Biochemist: The target is a toxin from Hyphomicrobiales, possibly a single domain of it: MASANGRLFWSPDAEEDLISAWLYGASEWSPIVADEHLHLLWRTARRLLDHSELGKARDELAPGVRSLPADPHMIFYRIENANIQIVRVLHQREDIDGIFH

The starting antibody Fv, numbered sequentially along each chain, is: VH: EVQLVESGGGVVQPGRSLRLSCAASGFTIGRRTMHWVRQAPGKGLEWVAVILRDPNLKYYADSVKGRFTISRDNSKSTLYLQMNNLRAEDTAVYYCARANPVVREEPPELATYLAYWGQGTLVTVSS VL: QSVLTQPPSVSAAPGQKVTISCSGSSSNSEGRIISWYQQLPGTAPKLLIYDNSKRPSGIPDRFSGSKSGTSATLGITGLQTGDEADYYCGTSDIERMRWVFGGGTKLTVL

Predicted starting complex, target first:
């Protein structure tokens, strides 16, 4: 079943991931670039509300986890009932396996 | 339950150094954005410094930049504020605080708020 | 620089309603997302309102927050003598990589 009326939830860890990513992008490039990346993350995550299984299954990281790219980041999420739970937002260069221990 | 307990305050002479500690419990200190905020006697709150989950992301108020350093030791669950070249105007109660993020969707916005505060530790810079 | 402006003091009688304003500058700060902090005499600040209008657990609904444009407002209804405190608004100014407080408002309950 699609989560057409479901909601998008960000875990506390994912919220911290967003703040860190924005501030890093702003300091390395500009606030304008950081805002563009934030909007990309929002748009990409919203697609999951209509197409919850767009992301690649990543059960090797944790049960029920899926990943969806939003370059240079990767969105990690679970489908819970009718909702999308964003678990983490990690830069593609991070030690993803180590983080999901 | 989240708890923050500051220590290390005291009376010091101008030009000297002091290191404040903030012992954190009830959460993983290395996974959260942490702040120092100070309040001079009879005055309002003044933000001092922040350290993010990425410990290389540290920011300071202009009044302390170059003299103060925020850091933390995740193994000891402790936040620090190293204060060098102290001045009389640094006299204040120093609070540590844990921030929580706010994530808005329409329009997309990010912000923080200071959800948890310690009791404070007094630093008096007096000749 | 981001500046949050609050009246230095307000007062009202028990049972009445009071509002405390917090105005951002006309520049880029505008106090985009405001939080409010209560500091009772001799104590540390505590979070009262976040995300402009949300109450953390344990804060009674007679405390309210709202925001319109560059101006945020803390409302307190059914005023009690125990509400006598200093009240601060605050915001993160991510574009300048800093955190900002208003100057504070002393509430006196007469």
């Amino acid at each position: 079943m699609a989560s057409a009326n479901g909601r998008l939830f960000w875990s506390p860890d994912a919220e911290e991931d967003l703040i860190s990513a924005w501030l890093y992008g702003a300091s390395e490039w500009s606030p304008i670039v950081a805002d563009e990346h934030l909007h990309l993350l929002w748009r990409t995550a919203r697609r999951l509300l209509d197409h919850s299984e767009l992301g690649k299954a990543r059960d090797e990281l944790a049960p029920g986890v899926r990943s969806l790219p939003a370059d240079p980041h990767m969105i990690f999420y679970r489908i819970e009932n009718a909702n999308i739970q964003i678990v983490r937002v990690l830069h593609q260069r991070e030690d993803i396996d180590g983080i999901f221990h | 339950e989240v708890q923050l307990v500051e220590s290390g305050g005291g009376v010091v002479q101008p030009g000297r150094s002091l290191r404040l500690s903030c012992a954190a419990s009830g959460f993983t200190i290395g996974r959260r954005t942490m702040h120092w905020v100070r309040q001079a006697p009879g005055k309002g709150l003044e933000w001092v410094a922040v350290i993010l989950r990425d410990p290389n992301l540290k920011y300071y108020a202009d009044s302390v930049k170059g003299r103060f350093t925020i850091s933390r030791d995740n193994s000891k669950s402790t936040l620090y504020l190293q204060m060098n070249n102290l001045r009389a105007e640094d006299t204040a109660v120093y609070y540590c605080a844990r921030a929580n993020p706010v994530v808005r969707e329409e329009p997309p916005e990010l912000a923080t708020y200071l959800a948890y505060w310690g009791q404070g530790t007094l630093v008096t810079v007096s000749s | 620089q981001s500046v949050l402006t609050q009246p230095p003091s307000v007062s009202a009688a028990p049972g009445q309603k009071v509002t405390i304003s917090c105005s951002g500058s006309s520049s880029n700060s505008e106090g985009r997302i405001i939080s409010w902090y209560q500091q009772l005499p001799g104590t540390a600040p505590k979070l009262l309102i976040y995300d402009n209008s949300k109450r953390p657990s344990g804060i009674p609904d007679r405390f309210s927050g709202s925001k319109s444009g560059t101006s945020a407002t803390l409302g307190i209804t059914g005023l009690q003598t125990g509400d006598e405190a200093d009240y601060y608004c605050g915001t993160s100014d991510i574009e300048r990589m800093r955190w900002v407080f208003g100057g504070g408002t002393k509430l006196t309950v007469l």

Structural biologist: Every structure and binding outcome here is computed rather than measured.

Biochemist: What happens to predicted binding with H:glutamate 105 to aspartate and L:asparagine 28 to aspartate?

Structural biologist: Predicted binding improves, making this the reference. In CDR-H3, H:Asp105 still rests against target Trp42 and now hydrogen-bonds to it, giving up a backbone hydrogen bond to target Arg46. The shorter acid may fit better, but the replacements come together, so neither gets sole credit, although L:28 makes no lasting contact either way.

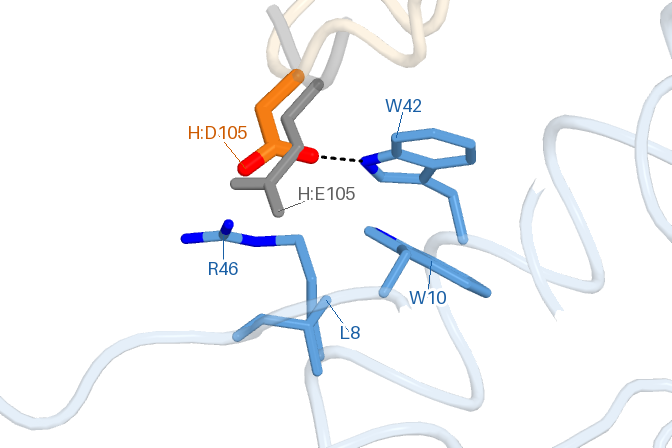
H:glutamate 105 to aspartate near target Trp42 and Arg46, with the old side chain gray, the new orange and target residues blue. These views use one predicted model apiece and draw its polar contacts as dashes; the text follows the consensus of the predictions, so the two can differ.

Biochemist: Is H:glutamate 106 to aspartate with H:leucine 110 to proline deleterious?

Structural biologist: Yes, severely, in the prediction. H:Asp106 loses the salt bridge to target Arg46. H:Leu110 covers a hydrophobic patch of target Leu18, Ile19, Trp22 and Leu38, whereas proline reaches only the last two. Either shortening could be costly.

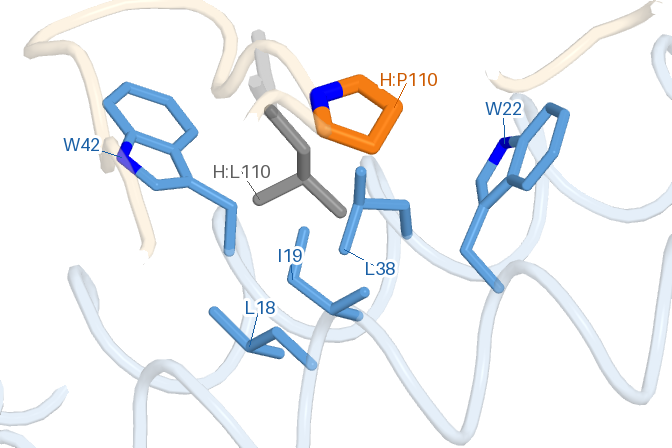
H:leucine 110 to proline beside target Leu18, Ile19, Trp22 and Leu38.

Biochemist: Is weaker binding predicted for H:aspartate 105 to isoleucine with H:leucine 110 to tryptophan?

Structural biologist: Yes, weaker binding is predicted. H:Ile105 touches target Trp42, but its side chain cannot hydrogen-bond. H:Trp110 trades target Leu18 and Leu38 for Leu23, suggesting that the large ring cannot settle where leucine does.

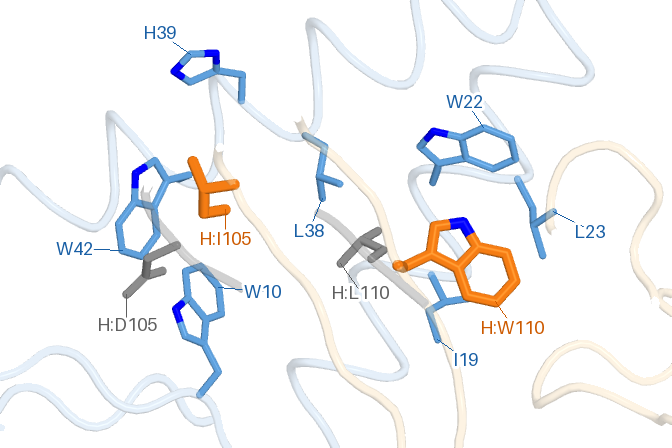
H:leucine 110 to tryptophan and H:aspartate 105 to isoleucine, with target Ile19, Trp22, Leu23 and Trp42.

Biochemist: What about H:leucine 57 to tyrosine with H:tyrosine 59 to lysine, in CDR-H2?

Structural biologist: Modelled binding deteriorates. H:Tyr57 leaves target Ser20 and Tyr24 to lie against Leu23 and hydrogen-bond to Ser27, while H:Lys59 loses the old ring's contact with Leu23. The new hydrogen bond apparently does not compensate.

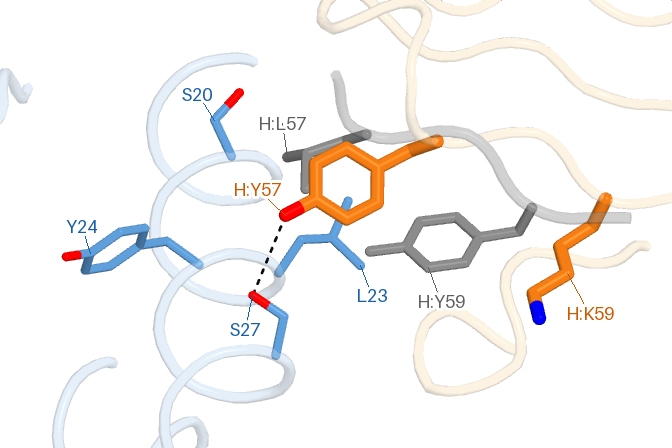
H:leucine 57 to tyrosine and H:tyrosine 59 to lysine near target Ser20, Leu23, Tyr24 and Ser27.

Biochemist: Does H:leucine 57 to tyrosine hurt when paired with H:glutamate 106 to methionine?

Structural biologist: Yes, the pair is predicted to be deleterious. H:Tyr57 again abandons target Ser20 and Tyr24 for Leu23. Uncharged H:Met106 exchanges the salt bridge to target Arg46 for contact with Trp42. Tyrosine is suspect, though never tested alone.

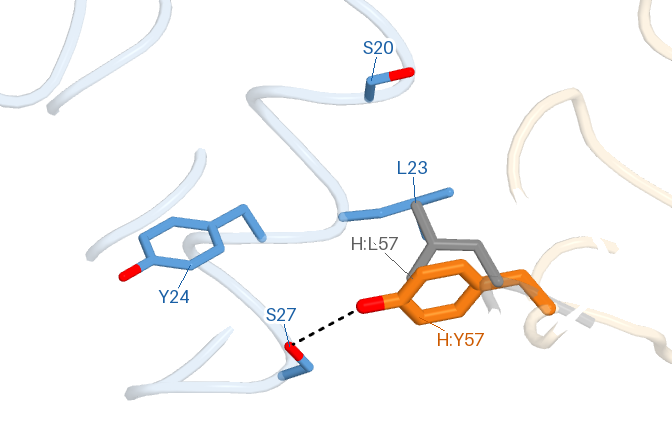
H:leucine 57 to tyrosine beside target Ser20, Leu23 and Tyr24.

Biochemist: Is H:arginine 31 to glutamine with L:isoleucine 94 to serine expected to bind less well than the reference?

Structural biologist: Yes, much weaker binding is expected. In CDR-H1, neutral H:Gln31 cannot keep the salt bridge to target Asp13. In CDR-L3, small, polar L:Ser94 loses hydrophobic contact with target Trp22 and Leu23. Both losses may contribute.

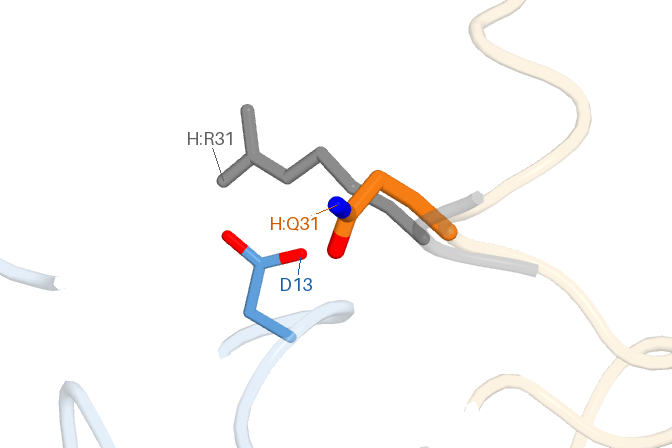
H:arginine 31 to glutamine near target Asp13.

Biochemist: What does H:leucine 110 to phenylalanine do alone?

Structural biologist: Predicted binding deteriorates sharply. The complex cannot be modelled confidently, so the new contacts are unknown. Taken with proline and tryptophan, this suggests that the patch around target Ile19 and Trp22 needs leucine's shape as well as its hydrophobicity.

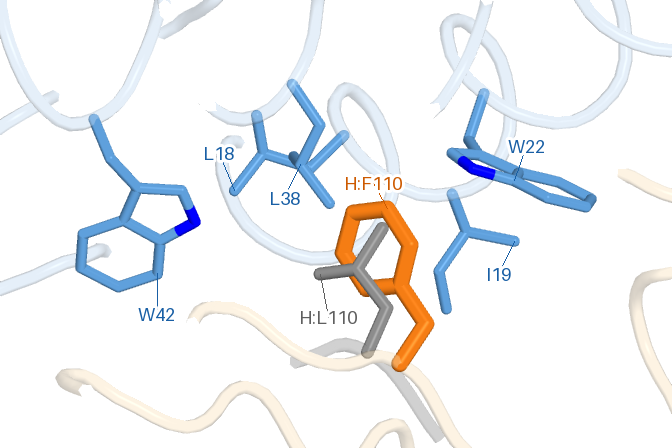
H:leucine 110 to phenylalanine with target Leu18, Ile19, Trp22 and Leu38.

Biochemist: Is H:arginine 53 to lysine with H:aspartate 105 to threonine harmful?

Structural biologist: Yes, according to the prediction. In CDR-H2, H:Lys53 keeps a salt bridge to target Asp17, loses the bonds to Asp13 and remains near the like-charged Arg88. H:Thr105 still touches target Trp42, but hydrogen-bonds through backbone instead. Their effects cannot be separated.

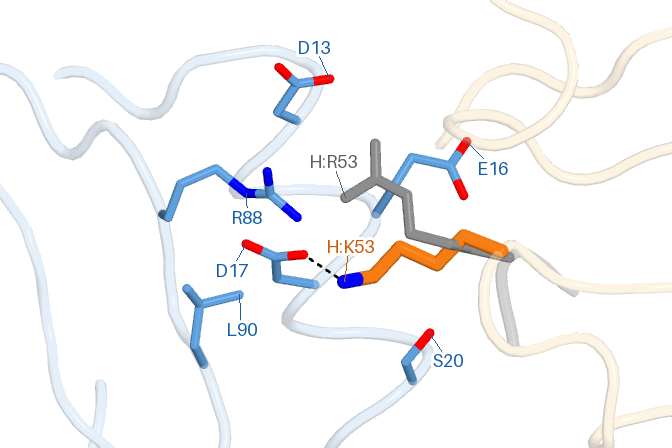
H:arginine 53 to lysine near target Asp13, Asp17 and Arg88.

Biochemist: Is weaker binding expected with H:valine 103 to isoleucine?

Structural biologist: Yes, it is expected to weaken. This CDR-H3 residue keeps target Glu15 and Trp42 but swaps Leu18 for Trp10, and neighbouring H:Pro101 loses target Ile19. The extra carbon may crowd a snug site.

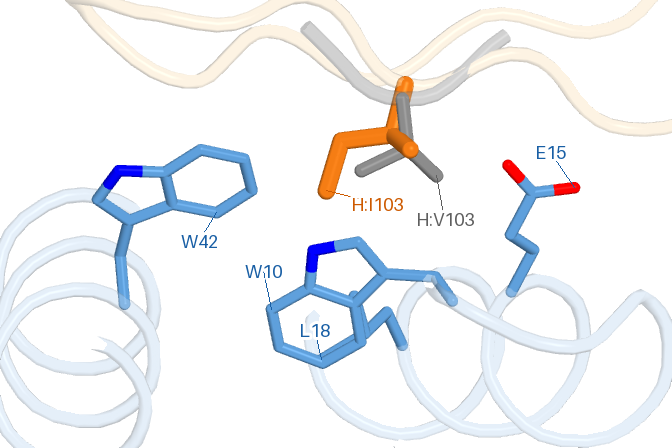
H:valine 103 to isoleucine among target Trp10, Glu15, Leu18 and Trp42.

Biochemist: What happens with H:proline 108 to alanine?

Structural biologist: Computed binding deteriorates a great deal. Alanine retains target Leu38 and Trp42 but loses His39, and the salt bridge from H:Glu106 to target Arg46 disappears. Proline plausibly both fills this surface and braces CDR-H3.

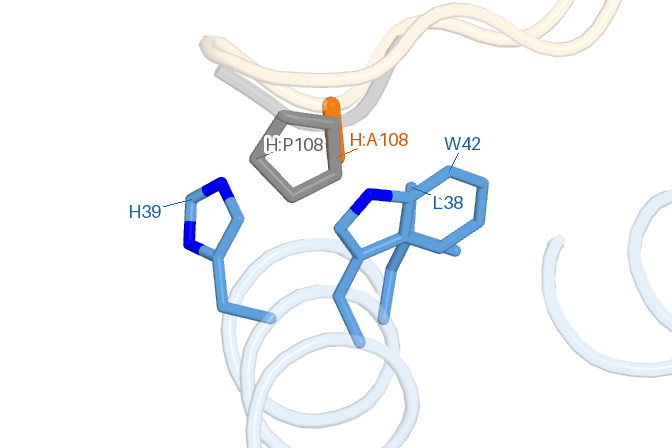
H:proline 108 to alanine against target Leu38, His39 and Trp42.

Biochemist: Is H:arginine 53 to serine with H:tyrosine 59 to glutamine deleterious?

Structural biologist: No, it is predicted to be advantageous and becomes the reference. H:Ser53 gives up salt bridges to target Asp13 and Asp17, merely grazing Ser20. H:Gln59 loses target Leu23, which L:Met97 picks up. Removing a positive charge near target Arg88, which lysine retained, may help, but the contacts do not clearly explain the gain.

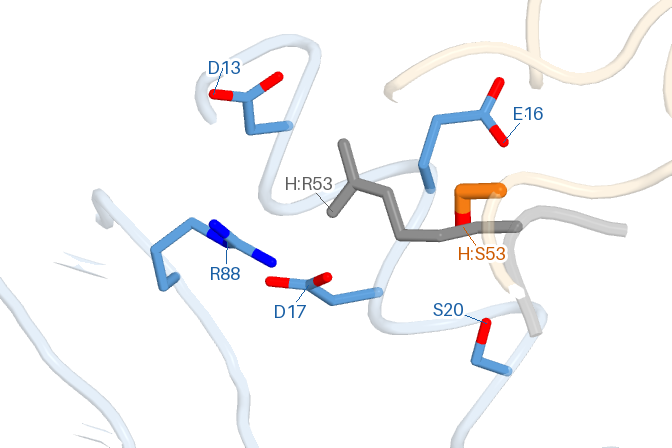
H:arginine 53 to serine near target Asp13, Asp17, Ser20 and Arg88.

Biochemist: Is L:isoleucine 94 to leucine predicted to weaken binding?

Structural biologist: No, comparable binding is expected, and isoleucine stays. Contact with target Trp22 gives way to light touches on Ile19, Trp22 and Leu23. A similarly sized hydrophobic side chain seems adequate.

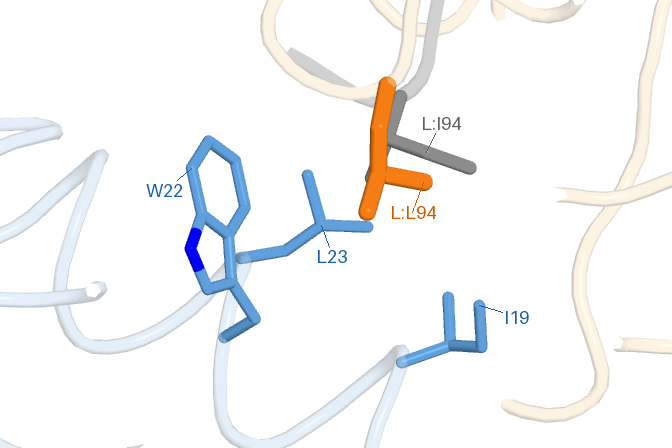
L:isoleucine 94 to leucine beside target Ile19, Trp22 and Leu23.

Biochemist: What follows from H:proline 107 to leucine with H:glutamate 109 to phenylalanine?

Structural biologist: Predicted binding falls steeply. H:Leu107 makes fuller contact with target His39, but H:Phe109 finds no stable partner. Meanwhile H:Asp105 loses its packing against target Trp42 and the salt bridge it has to Arg46 in this reference. Removing the proline may reshape the loop.

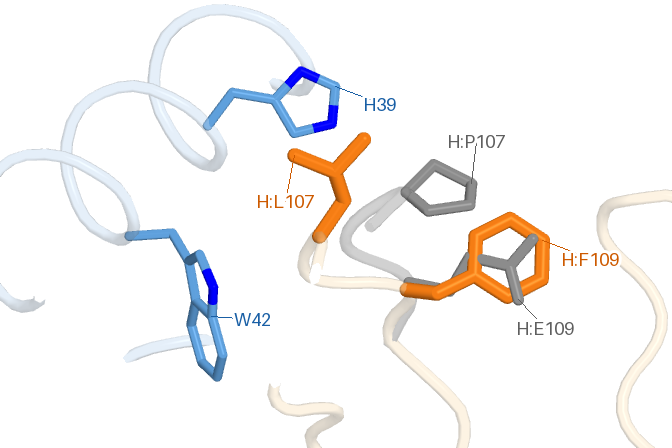
H:proline 107 to leucine and H:glutamate 109 to phenylalanine near target His39 and Trp42.

Biochemist: Is H:glutamate 109 to arginine detrimental?

Structural biologist: No, it is predicted to be neutral, and glutamate stays. Both side chains only brush target Leu38, so charge seems unimportant here. That points toward H:107 in the previous round, without clearing phenylalanine.

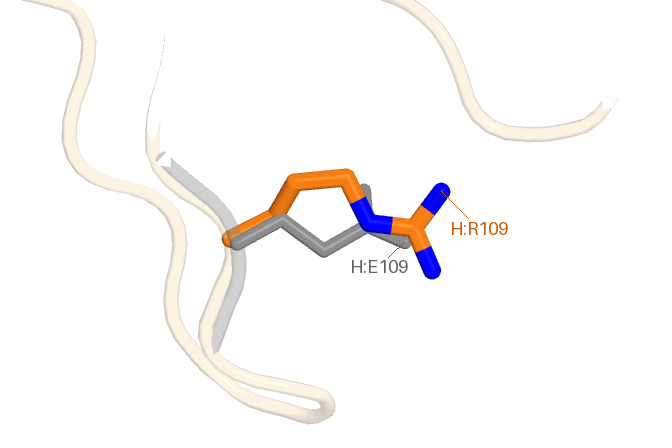
H:glutamate 109 to arginine, with no target residue close enough to draw.

Biochemist: Would one expect H:proline 101 to isoleucine to bind less well?

Structural biologist: No, better binding is expected, and it becomes the reference. Isoleucine contacts the same target residues, Glu15, Glu16 and Ile19. H:Thr33 gains a backbone hydrogen bond to target Glu16 and H:Val103 reaches Trp10, although H:Asp105 loses its bridge to Arg46. A branched, nonpolar side chain may seat the loop better against this helix.

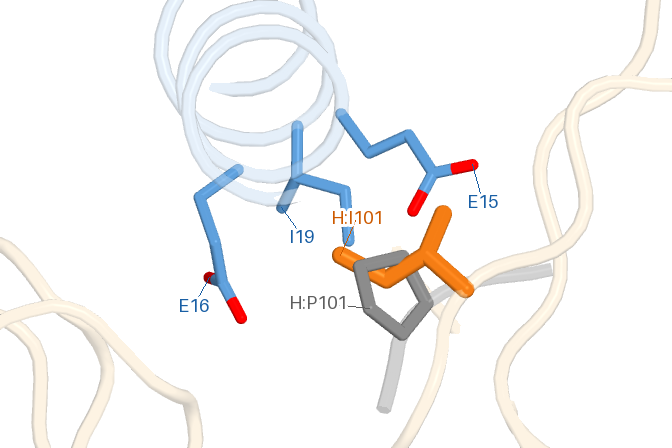
H:proline 101 to isoleucine against target Glu15, Glu16 and Ile19.

Biochemist: What happens with H:leucine 52 to tyrosine?

Structural biologist: Modelled binding stays about level, so leucine remains. The ring turns glancing contacts with target Ile19 and Leu23 into fuller ones, yet the added contact brings no clear predicted benefit.

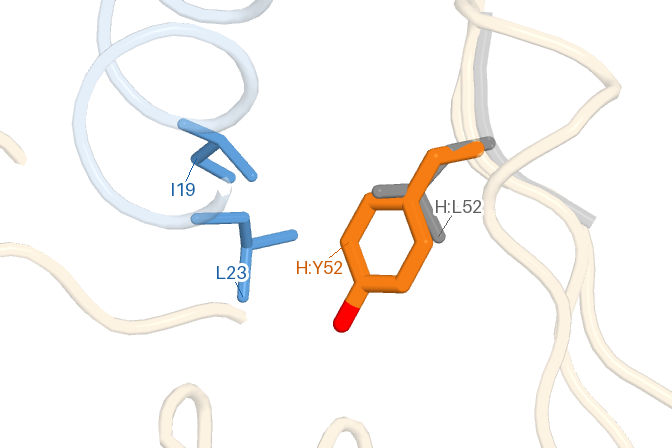
H:leucine 52 to tyrosine beside target Ile19 and Leu23.

Biochemist: Which design is best overall?

Structural biologist: The one carrying H:Ser53, H:Gln59, H:Ile101, H:Asp105 and L:Asp28. It is predicted to bind far better than the start, with a confidently modelled interface: VH: EVQLVESGGGVVQPGRSLRLSCAASGFTIGRRTMHWVRQAPGKGLEWVAVILSDPNLKQYADSVKGRFTISRDNSKSTLYLQMNNLRAEDTAVYYCARANIVVRDEPPELATYLAYWGQGTLVTVSS VL: QSVLTQPPSVSAAPGQKVTISCSGSSSDSEGRIISWYQQLPGTAPKLLIYDNSKRPSGIPDRFSGSKSGTSATLGITGLQTGDEADYYCGTSDIERMRWVFGGGTKLTVL

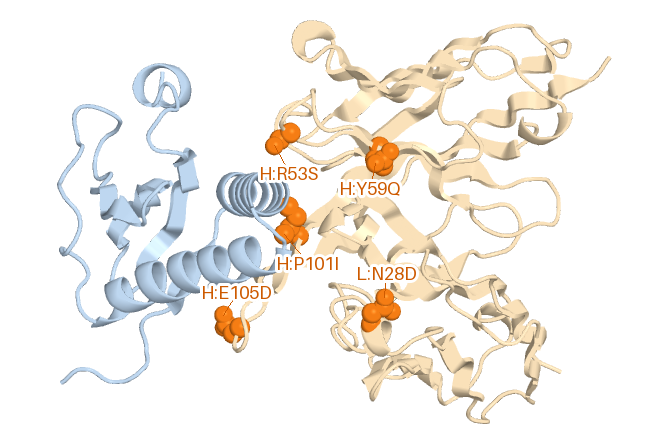
The final complex, with the target pale blue, the binder pale orange and side chains differing from the start as orange spheres.

Biochemist: What does this target want from a binder?

Structural biologist: The predictions favor closely fitted, nonpolar CDR-H3 side chains against its helices: H:Leu110 on target Leu18, Ile19, Trp22 and Leu38; H:Pro108 on Leu38, His39 and Trp42; H:Ile101 on Glu15, Glu16 and Ile19; and H:Val103 on Trp10 and Leu18. Isoleucine or leucine suits L:94, beside target Trp22.

Around these, the best design has H:Asp105 hydrogen-bonded to target Trp42, H:Thr33 to Glu16, and H:Arg31 paired with Asp13. Paired replacements tentatively favor keeping H:Arg31, H:Leu57, H:Glu106 and H:Pro107, and having neutral, polar residues at H:53 and H:59. There is some latitude at H:52 and H:109. The predictions most clearly argue against an aromatic ring at H:110, extra bulk at H:103 and removing the proline at H:108.